The target was a PqqD family protein from Bacteroidota, with this sequence: MAKFIRKNETISGQLNDDLVMVDIEKGSYFSLNSVATRIWELLENPLSPESLYDALLAEYDVTPEQCRTEVNEYLEKMKELGLIQVVV

The starting minibinder had this sequence: MEVLLEQIGKDLFMVFIKDGKIVLALPASIFSEEDIKEILSNPEKQKEVAEKFEKNFYVLSNPKFQ

Predicted structure:
């Protein structure tokens, strides 16, 4: 089953509940909300989407359907931005 | 546009403010001390930095749950 892991190519700082990340070479700026920041922390080690859903369902008041939908959107966007990668 | 250094939590940020709102907050650690001084004192450099990061600005507002 495919797993996701974050890439450690950015410099970051915590701004209230949000994480700000910068890729200096590309001049890219990323602002992650609190839940997006939590997922970023969880992806320090490879995780399957299912493991990620289970962790978030235990931590947040969210339905399984909303969790799956919104987390998948997050993962796809982060892949497009080159911030996470798939490992098998 | 106003630019200043602001300690927010544990981290120091270079904060760009337009019309009383923060439009960009960059970790100060991405800049050298010399660059920080130049940016804070030079409106043209402030514009340059803001435009560079605004053009590649990505807000990840998903997931929206809490």
């Amino acid at each position: 089953m495919a797993k996701f892991i974050r890439k450690n190519e950015t410099i970051s700082g915590q701004l209230n509940d949000d994480l700000v990340m910068v890729d200096i070479e590309k001049g890219s700026y990323f602002s992650l909300n609190s839940v997006a920041t939590r997922i970023w922390e969880l992806l320090e080690n490879p995780l399957s989407p299912e493991s990620l859903y289970d962790a978030l369902l235990a931590e947040y008041d969210v339905t399984p359907e909303q969790c799956r939908t919104e987390v998948n959107e997050y993962l796809e966007k982060m892949k497009e931005l080159g911030l996470i990668q798939v490992v098998v | 546009m106003e630019v200043l250094l602001e300690q927010i939590g544990k981290d120091l940020f270079m904060v760009f403010i337009k019309d009383g709102k923060i439009v960009l907050a960059l970790p100060a650690s991405i800049f050298s001390e010399e660059d920080i001084k130049e940016i804070l004192s030079n409106p043209e450099k402030q514009k340059e930095v803001a435009e560079k990061f605004e053009k590649n600005f990505y807000v990840l507002s998903n997931p929206k749950f809490q």

Every structure and binding effect described here was predicted by computation, and none was measured.

The first mutant changed binder Asp11 to Tyr and Leu24 to Phe, and its predicted affinity was lower. Asp11 had touched target Gly13 and hydrogen-bonded to the Gln14 backbone, while Leu24 had rested on target Tyr29. The mutant could not be placed reliably on the target, and neither replacement could be blamed alone.

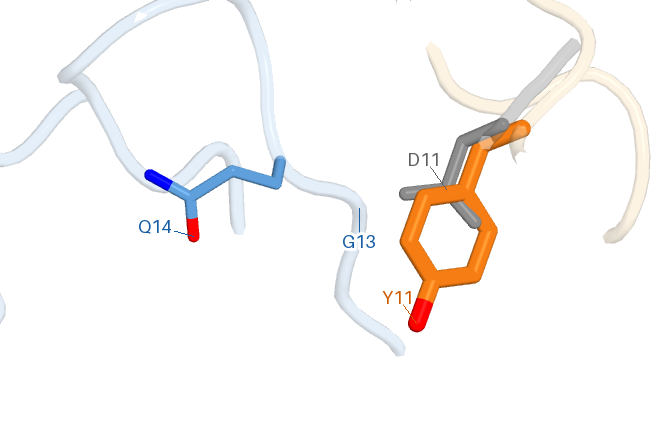
Binder Asp11 to Tyr, overlaid on the earlier pose, with the old side chain gray, the new one orange and target Gly13 and Gln14 blue. Each close-up shows one of several predicted models, with close polar atoms joined by dashes; some don't hold up in repeat predictions, and the text doesn't count them.

Changing binder Ser29 to Thr left predicted affinity about the same. Either loop residue only grazed target Ile11, so the extra methyl group apparently had little to grip. The starting sequence remained the working design.

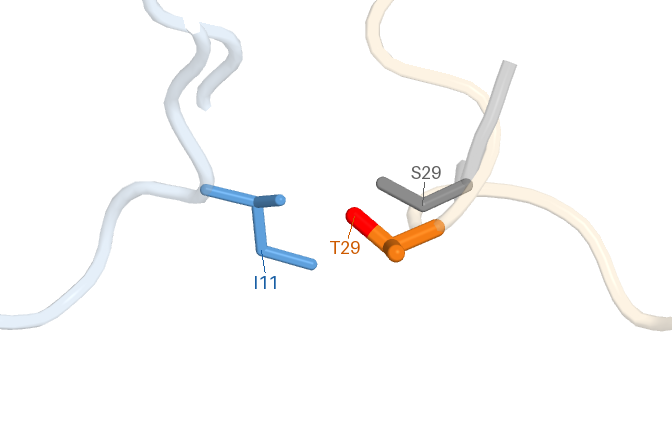
Binder Ser29 to Thr, near target Ile11.

Next door, binder Ile30 to Ser was inferior by the score. Isoleucine had covered target Ile11, Val22 and Ile24, and the mutant's binding position was uncertain. A small polar side chain was probably a poor partner for that hydrophobic patch.

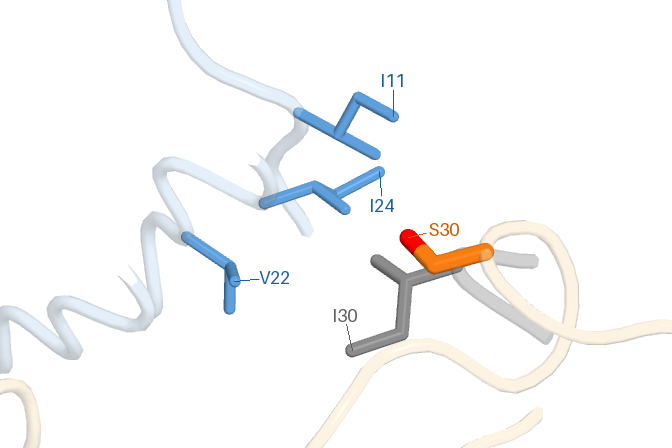
Binder Ile30 to Ser, overlaid on the earlier pose beside target Ile11, Val22 and Ile24.

With binder Phe65 to Tyr, predicted affinity was lower. This loop phenylalanine had nestled among target Val35, Tyr60, Val62, Cys67, Glu70 and Val71. No dependable model of the new complex emerged, but burying a hydroxyl in such a largely nonpolar pocket may have been costly.

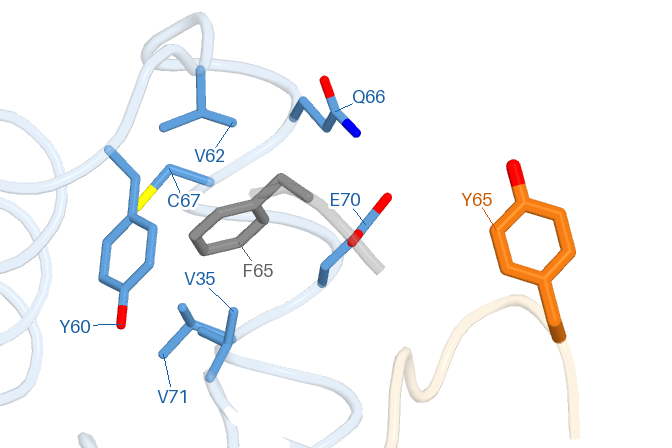
Binder Phe65 to Tyr, overlaid on the earlier pose among target residues including Val35, Tyr60, Val62 and Cys67.

Binder Asn56 to Ser gave lower predicted affinity. Asparagine had lain against target Ser28 and shared a backbone hydrogen bond with target Tyr29. Serine could in principle make that bond too, suggesting that the side chain mattered, although the mutant's placement was too doubtful to tell.

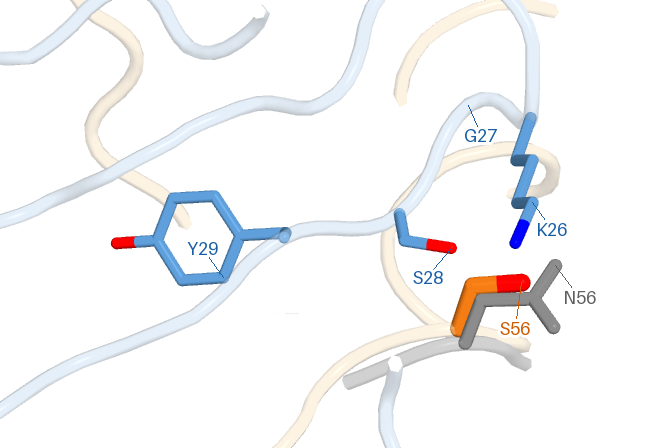
Binder Asn56 to Ser, with target Lys26, Gly27, Ser28 and Tyr29.

The next mutant combined binder Ala25 to Gln with Phe57 to Ile, both on strands. Its predicted affinity was much higher. Gln25 kept the backbone hydrogen bond to target Tyr29, and its longer side chain reached target Leu15. Ile57 still leaned on Tyr29, and binder Phe53 gained contact with target Ser28. Fuller packing against the target's strands could explain the gain, though neither replacement was tested alone. Both entered the working design.

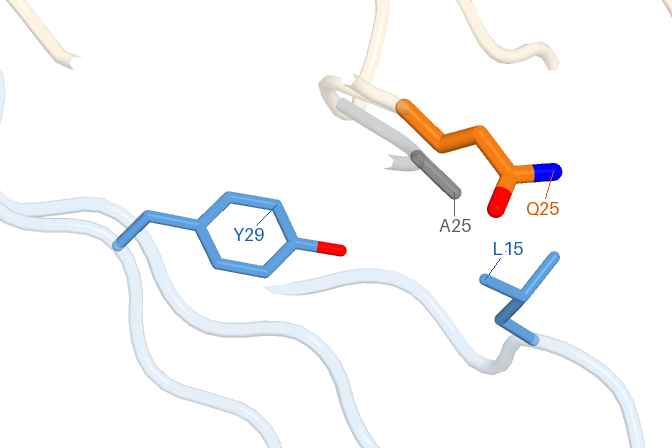
Binder Ala25 to Gln, with target Leu15 and Tyr29.

On that background, binder Asn62 to His proved superior by the score. This loop residue's hydrogen bond moved from target Glu73 to Glu70, along a helix. Binder Leu60 traded target Lys77 and Leu81 for Tyr74, binder Phe65 traded target Val71 for Leu56, and binder Lys64 added a backbone hydrogen bond to target Gln66. The benefit may have come from this whole stretch settling differently. His62 was carried forward.

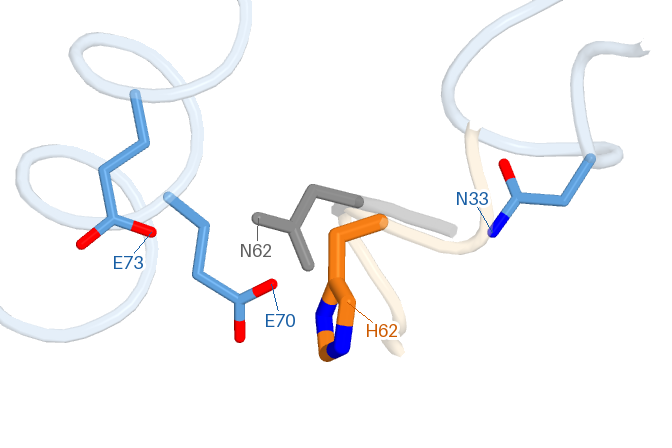
Binder Asn62 to His, near target Asn33, Glu70 and Glu73.

Pairing binder Ile8 to Leu with Lys52 to Phe made predicted affinity much lower. Leu8 still touched target Leu15. Phe52, on a helix, stayed against target Gly27 but could not supply lysine's hydrogen bond to the target's Ile24 backbone, and binder Phe53 lost target Ser28. The missing bond plausibly contributed, but this mutant could not separate the two replacements.

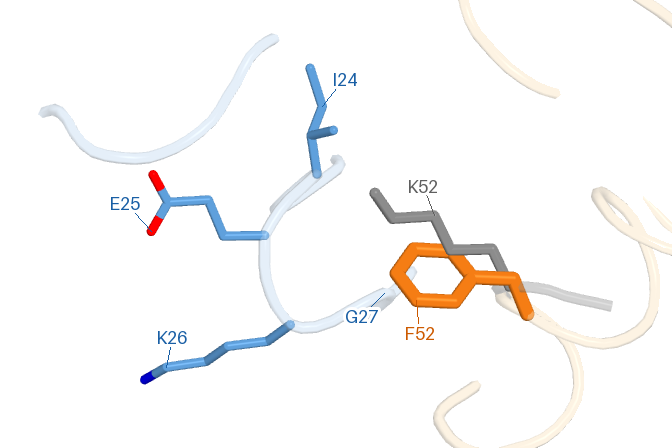
Binder Lys52 to Phe, beside target Ile24, Glu25, Lys26 and Gly27.

The mutant carrying binder Pro63 to Asp was inferior by the score. Proline had fitted against target Val35, Ala36, Ile39, Glu70 and Tyr74. Aspartate hydrogen-bonded to target Asn33 and Tyr74 but kept the packing only with Val35 and Tyr74. Binder His62 and Lys64 also lost their bonds to target Glu70. The new bonds apparently did not repay the lost packing and the placement of one acid near another.

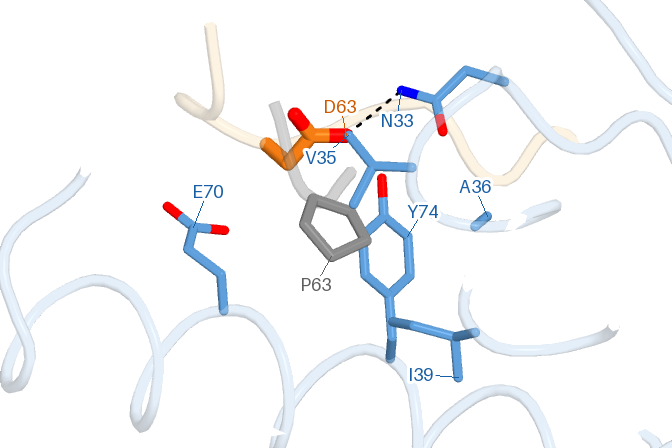
Binder Pro63 to Asp, among target Asn33, Val35, Ala36, Ile39, Glu70 and Tyr74.

For binder Phe13 to Tyr, predicted affinity was far lower. The phenyl ring had extended from a strand across target Gly13, Gln14, Leu15 and Val20. Tyrosine hydrogen-bonded to the Gly13 and Gln14 backbone but left Val20, while binder Asp11 and Pro27 lost packing nearby. Accommodating the hydroxyl seemed to disturb a close fit.

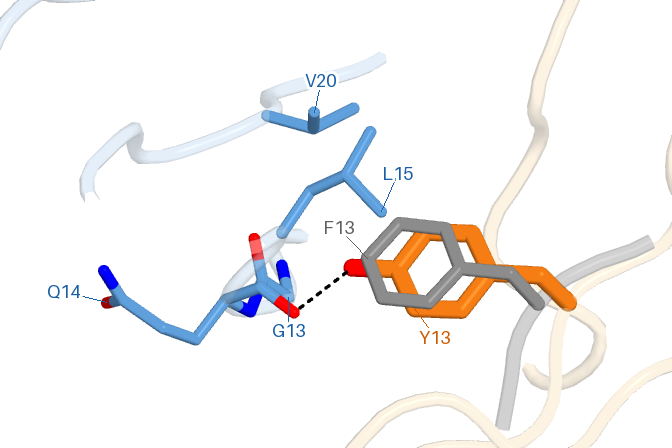
Binder Phe13 to Tyr, with target Gly13, Gln14, Leu15 and Val20.

Changing binder Phe53 to Gln produced a mutant far inferior by the score. From its helix, the ring had covered target Val22, Gly27 and Ser28. The mutant had no trustworthy binding position, perhaps because a flexible amide could not replace a broad aromatic face.

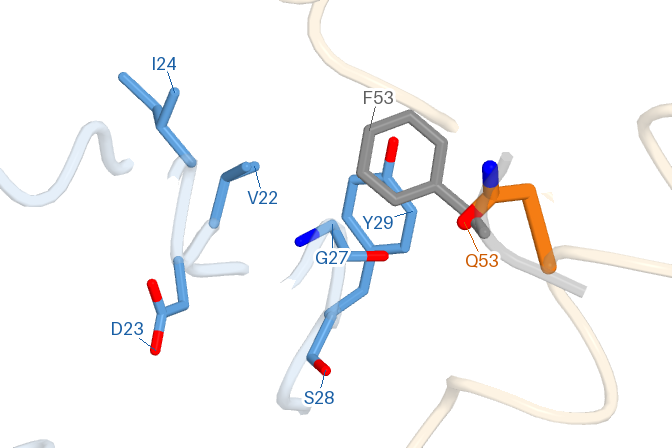
Binder Phe53 to Gln, near target residues including Val22, Gly27 and Ser28.

Binder Leu26 to Gly and Ile57 to Leu together gave much lower predicted affinity. Both original side chains had pressed against target Tyr29, and the new complex could not be modelled with confidence. Glycine removed a side chain and may have loosened its strand, while leucine shifted a branch point. Either could have mattered.

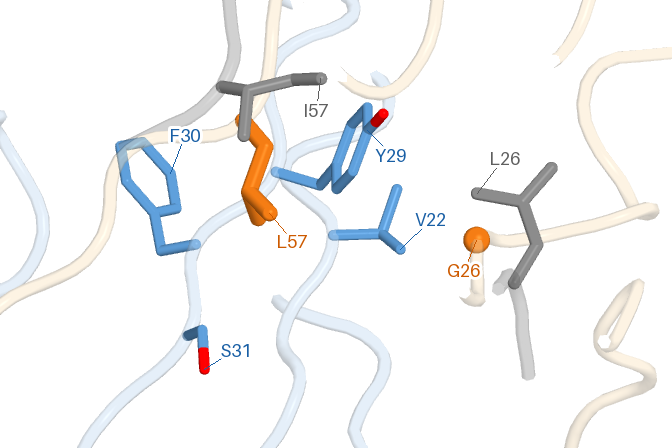
Binder Leu26 to Gly and Ile57 to Leu, with target Val22, Tyr29, Phe30 and Ser31.

When binder Leu60 went to Val, predicted affinity was much lower. The backbone pairing with target Ser31 and Asn33 survived, as did contact with Leu32 and Tyr74, but valine touched target Ala36 and Lys77 instead of Met78. Binder Ser61 and Pro63 lost their backbone bonds to Asn33. Leucine's longer reach probably helped seat the following loop.

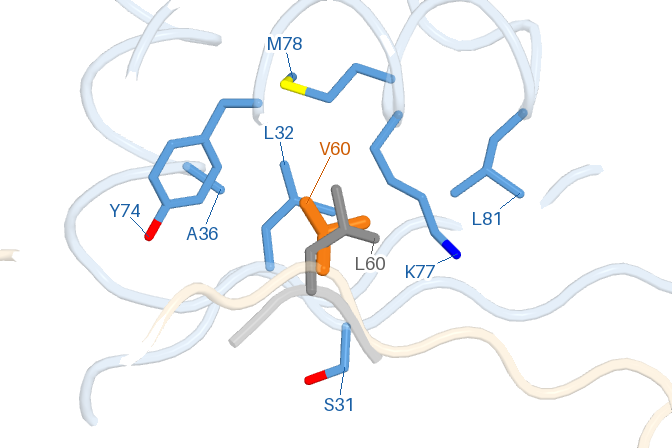
Binder Leu60 to Val, among target residues including Leu32, Ala36, Tyr74, Lys77 and Met78.

Another mutant joined binder Ile57 to His with Pro63 to Lys, and by the score it was greatly inferior. His57 stayed on target Tyr29 and added a hydrogen bond to Ser31. Lys63, however, merely skimmed target Asn33, Glu70 and Tyr74, and binder Phe53 and Asn56 lost target Ser28. Losing proline's compact fit was a plausible cause, as with aspartate, although histidine's share remained unknown.

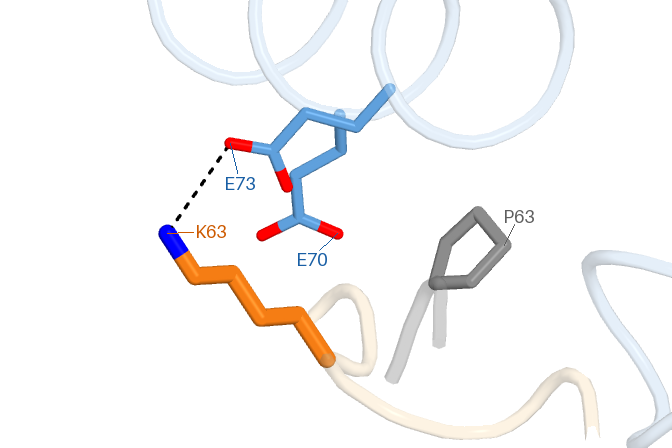
Binder Pro63 to Lys, with the old binder overlaid on the new pose near target Glu70 and Glu73.

With binder Ser29 to Leu, predicted affinity came out far lower. Serine had only brushed target Ile11 and Ser12, and leucine found no consistent partner. Binder Pro27 lost target Gly13, and binder Leu60 exchanged target Tyr74 for Leu81. These shifts did not readily explain so large a drop.

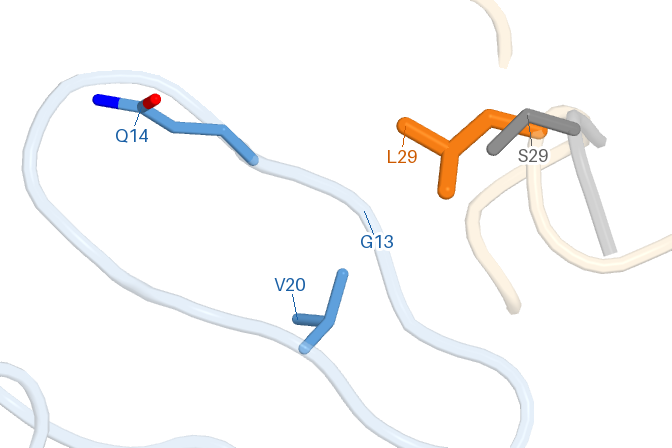
Binder Ser29 to Leu, with the old binder overlaid on the new pose near target Gly13, Gln14 and Val20.

Binder Val59 to Ser was roughly equivalent by the score. Both strand residues made only glancing contact with target Ser31, which probably left little to gain or lose. The working design kept valine.

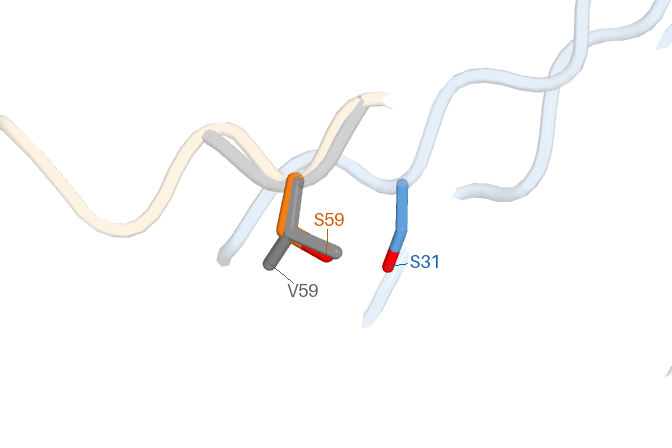
Binder Val59 to Ser, beside target Ser31.

Changing binder Phe13 to Ile led to much lower predicted affinity. Of the ring's partners, isoleucine retained only target Leu15. Binder Ile8 lost Leu15, and binder Asp11 lost its hold on target Gly13 and Gln14. Together with the tyrosine mutant, this suggested a site suited to a flat, wholly nonpolar ring.

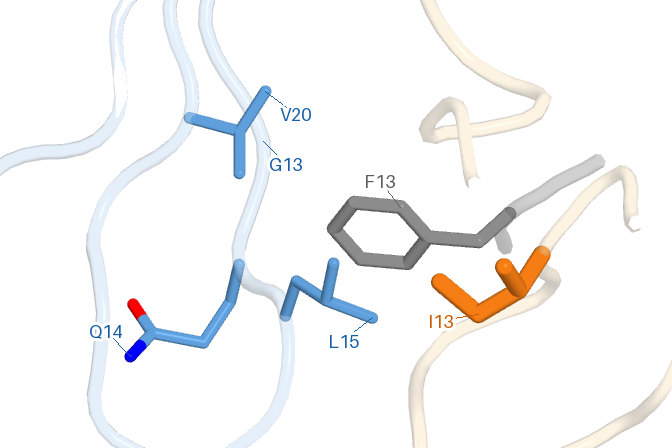
Binder Phe13 to Ile, with target Gly13, Gln14, Leu15 and Val20.

Binder Phe53 to Tyr gave higher predicted affinity. Tyrosine covered target Val22, Gly27 and Ser28 just as phenylalanine had, preserving the aromatic face that glutamine lacked. The contacts did not reveal why the hydroxyl helped. Tyr53 joined the working design.

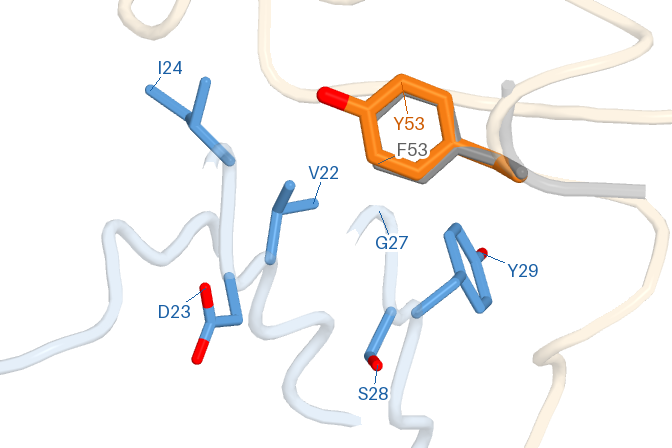
Binder Phe53 to Tyr, near target residues including Val22, Gly27 and Ser28.

On its own, binder Ile8 to Leu was inferior by the score. Both isomers touched target Leu15, so the contacts offered no explanation, though isoleucine's greater preference for strands might. This replacement may therefore have contributed to the earlier loss alongside Lys52 to Phe.

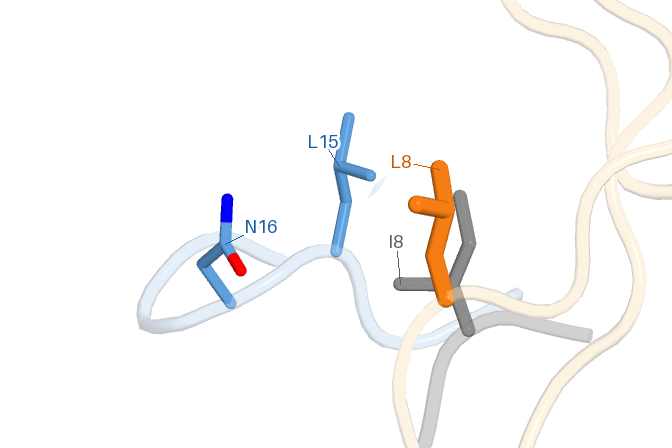
Binder Ile8 to Leu, beside target Leu15 and Asn16.

The best design overall carried Ala25 to Gln, Phe53 to Tyr, Phe57 to Ile and Asn62 to His. Its interface was confidently modelled, and its predicted affinity was much higher than the starting binder's.

Its sequence was: MEVLLEQIGKDLFMVFIKDGKIVLQLPASIFSEEDIKEILSNPEKQKEVAEKYEKNIYVLSHPKFQ

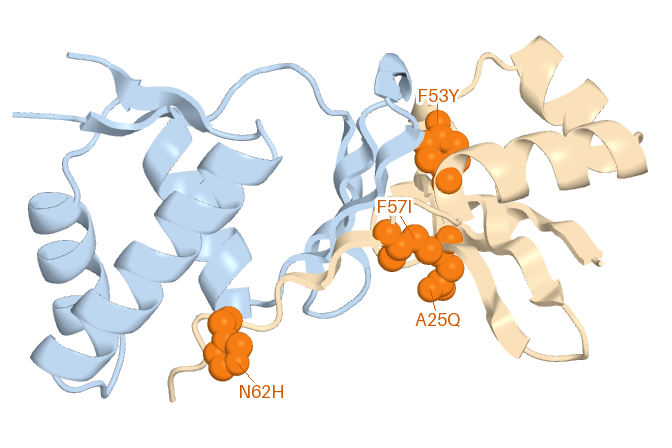
The final complex, with the target pale blue, the binder pale orange and the replaced side chains as orange spheres.

Along the target's strands, the predictions favored close, largely nonpolar packing: binder Phe13 over target Gly13, Leu15 and Val20, binder Ile8 beside Leu15, and binder Ile30 on target Ile11, Val22 and Ile24. Binder position 53 did best with an aromatic ring, preferably tyrosine. Binder Gln25 and Ile57 were favored as a pair around target Tyr29, while binder Asn56, Tyr58 and Leu60 paired their backbones with the target's from Tyr29 to Asn33.

Against the target's helices, the predictions favored a binder with leucine at 60, histidine at 62 bonding to target Glu70, a compact proline at 63 and phenylalanine at 65. They argued against shortening binder Ile30, Asn56 or Leu60, putting leucine at 29, introducing a charge at 63, or adding a hydroxyl at 13 or 65. On this target, new hydrogen bonds did not improve predicted affinity when they came at the expense of the packing around binder Phe13 or Pro63.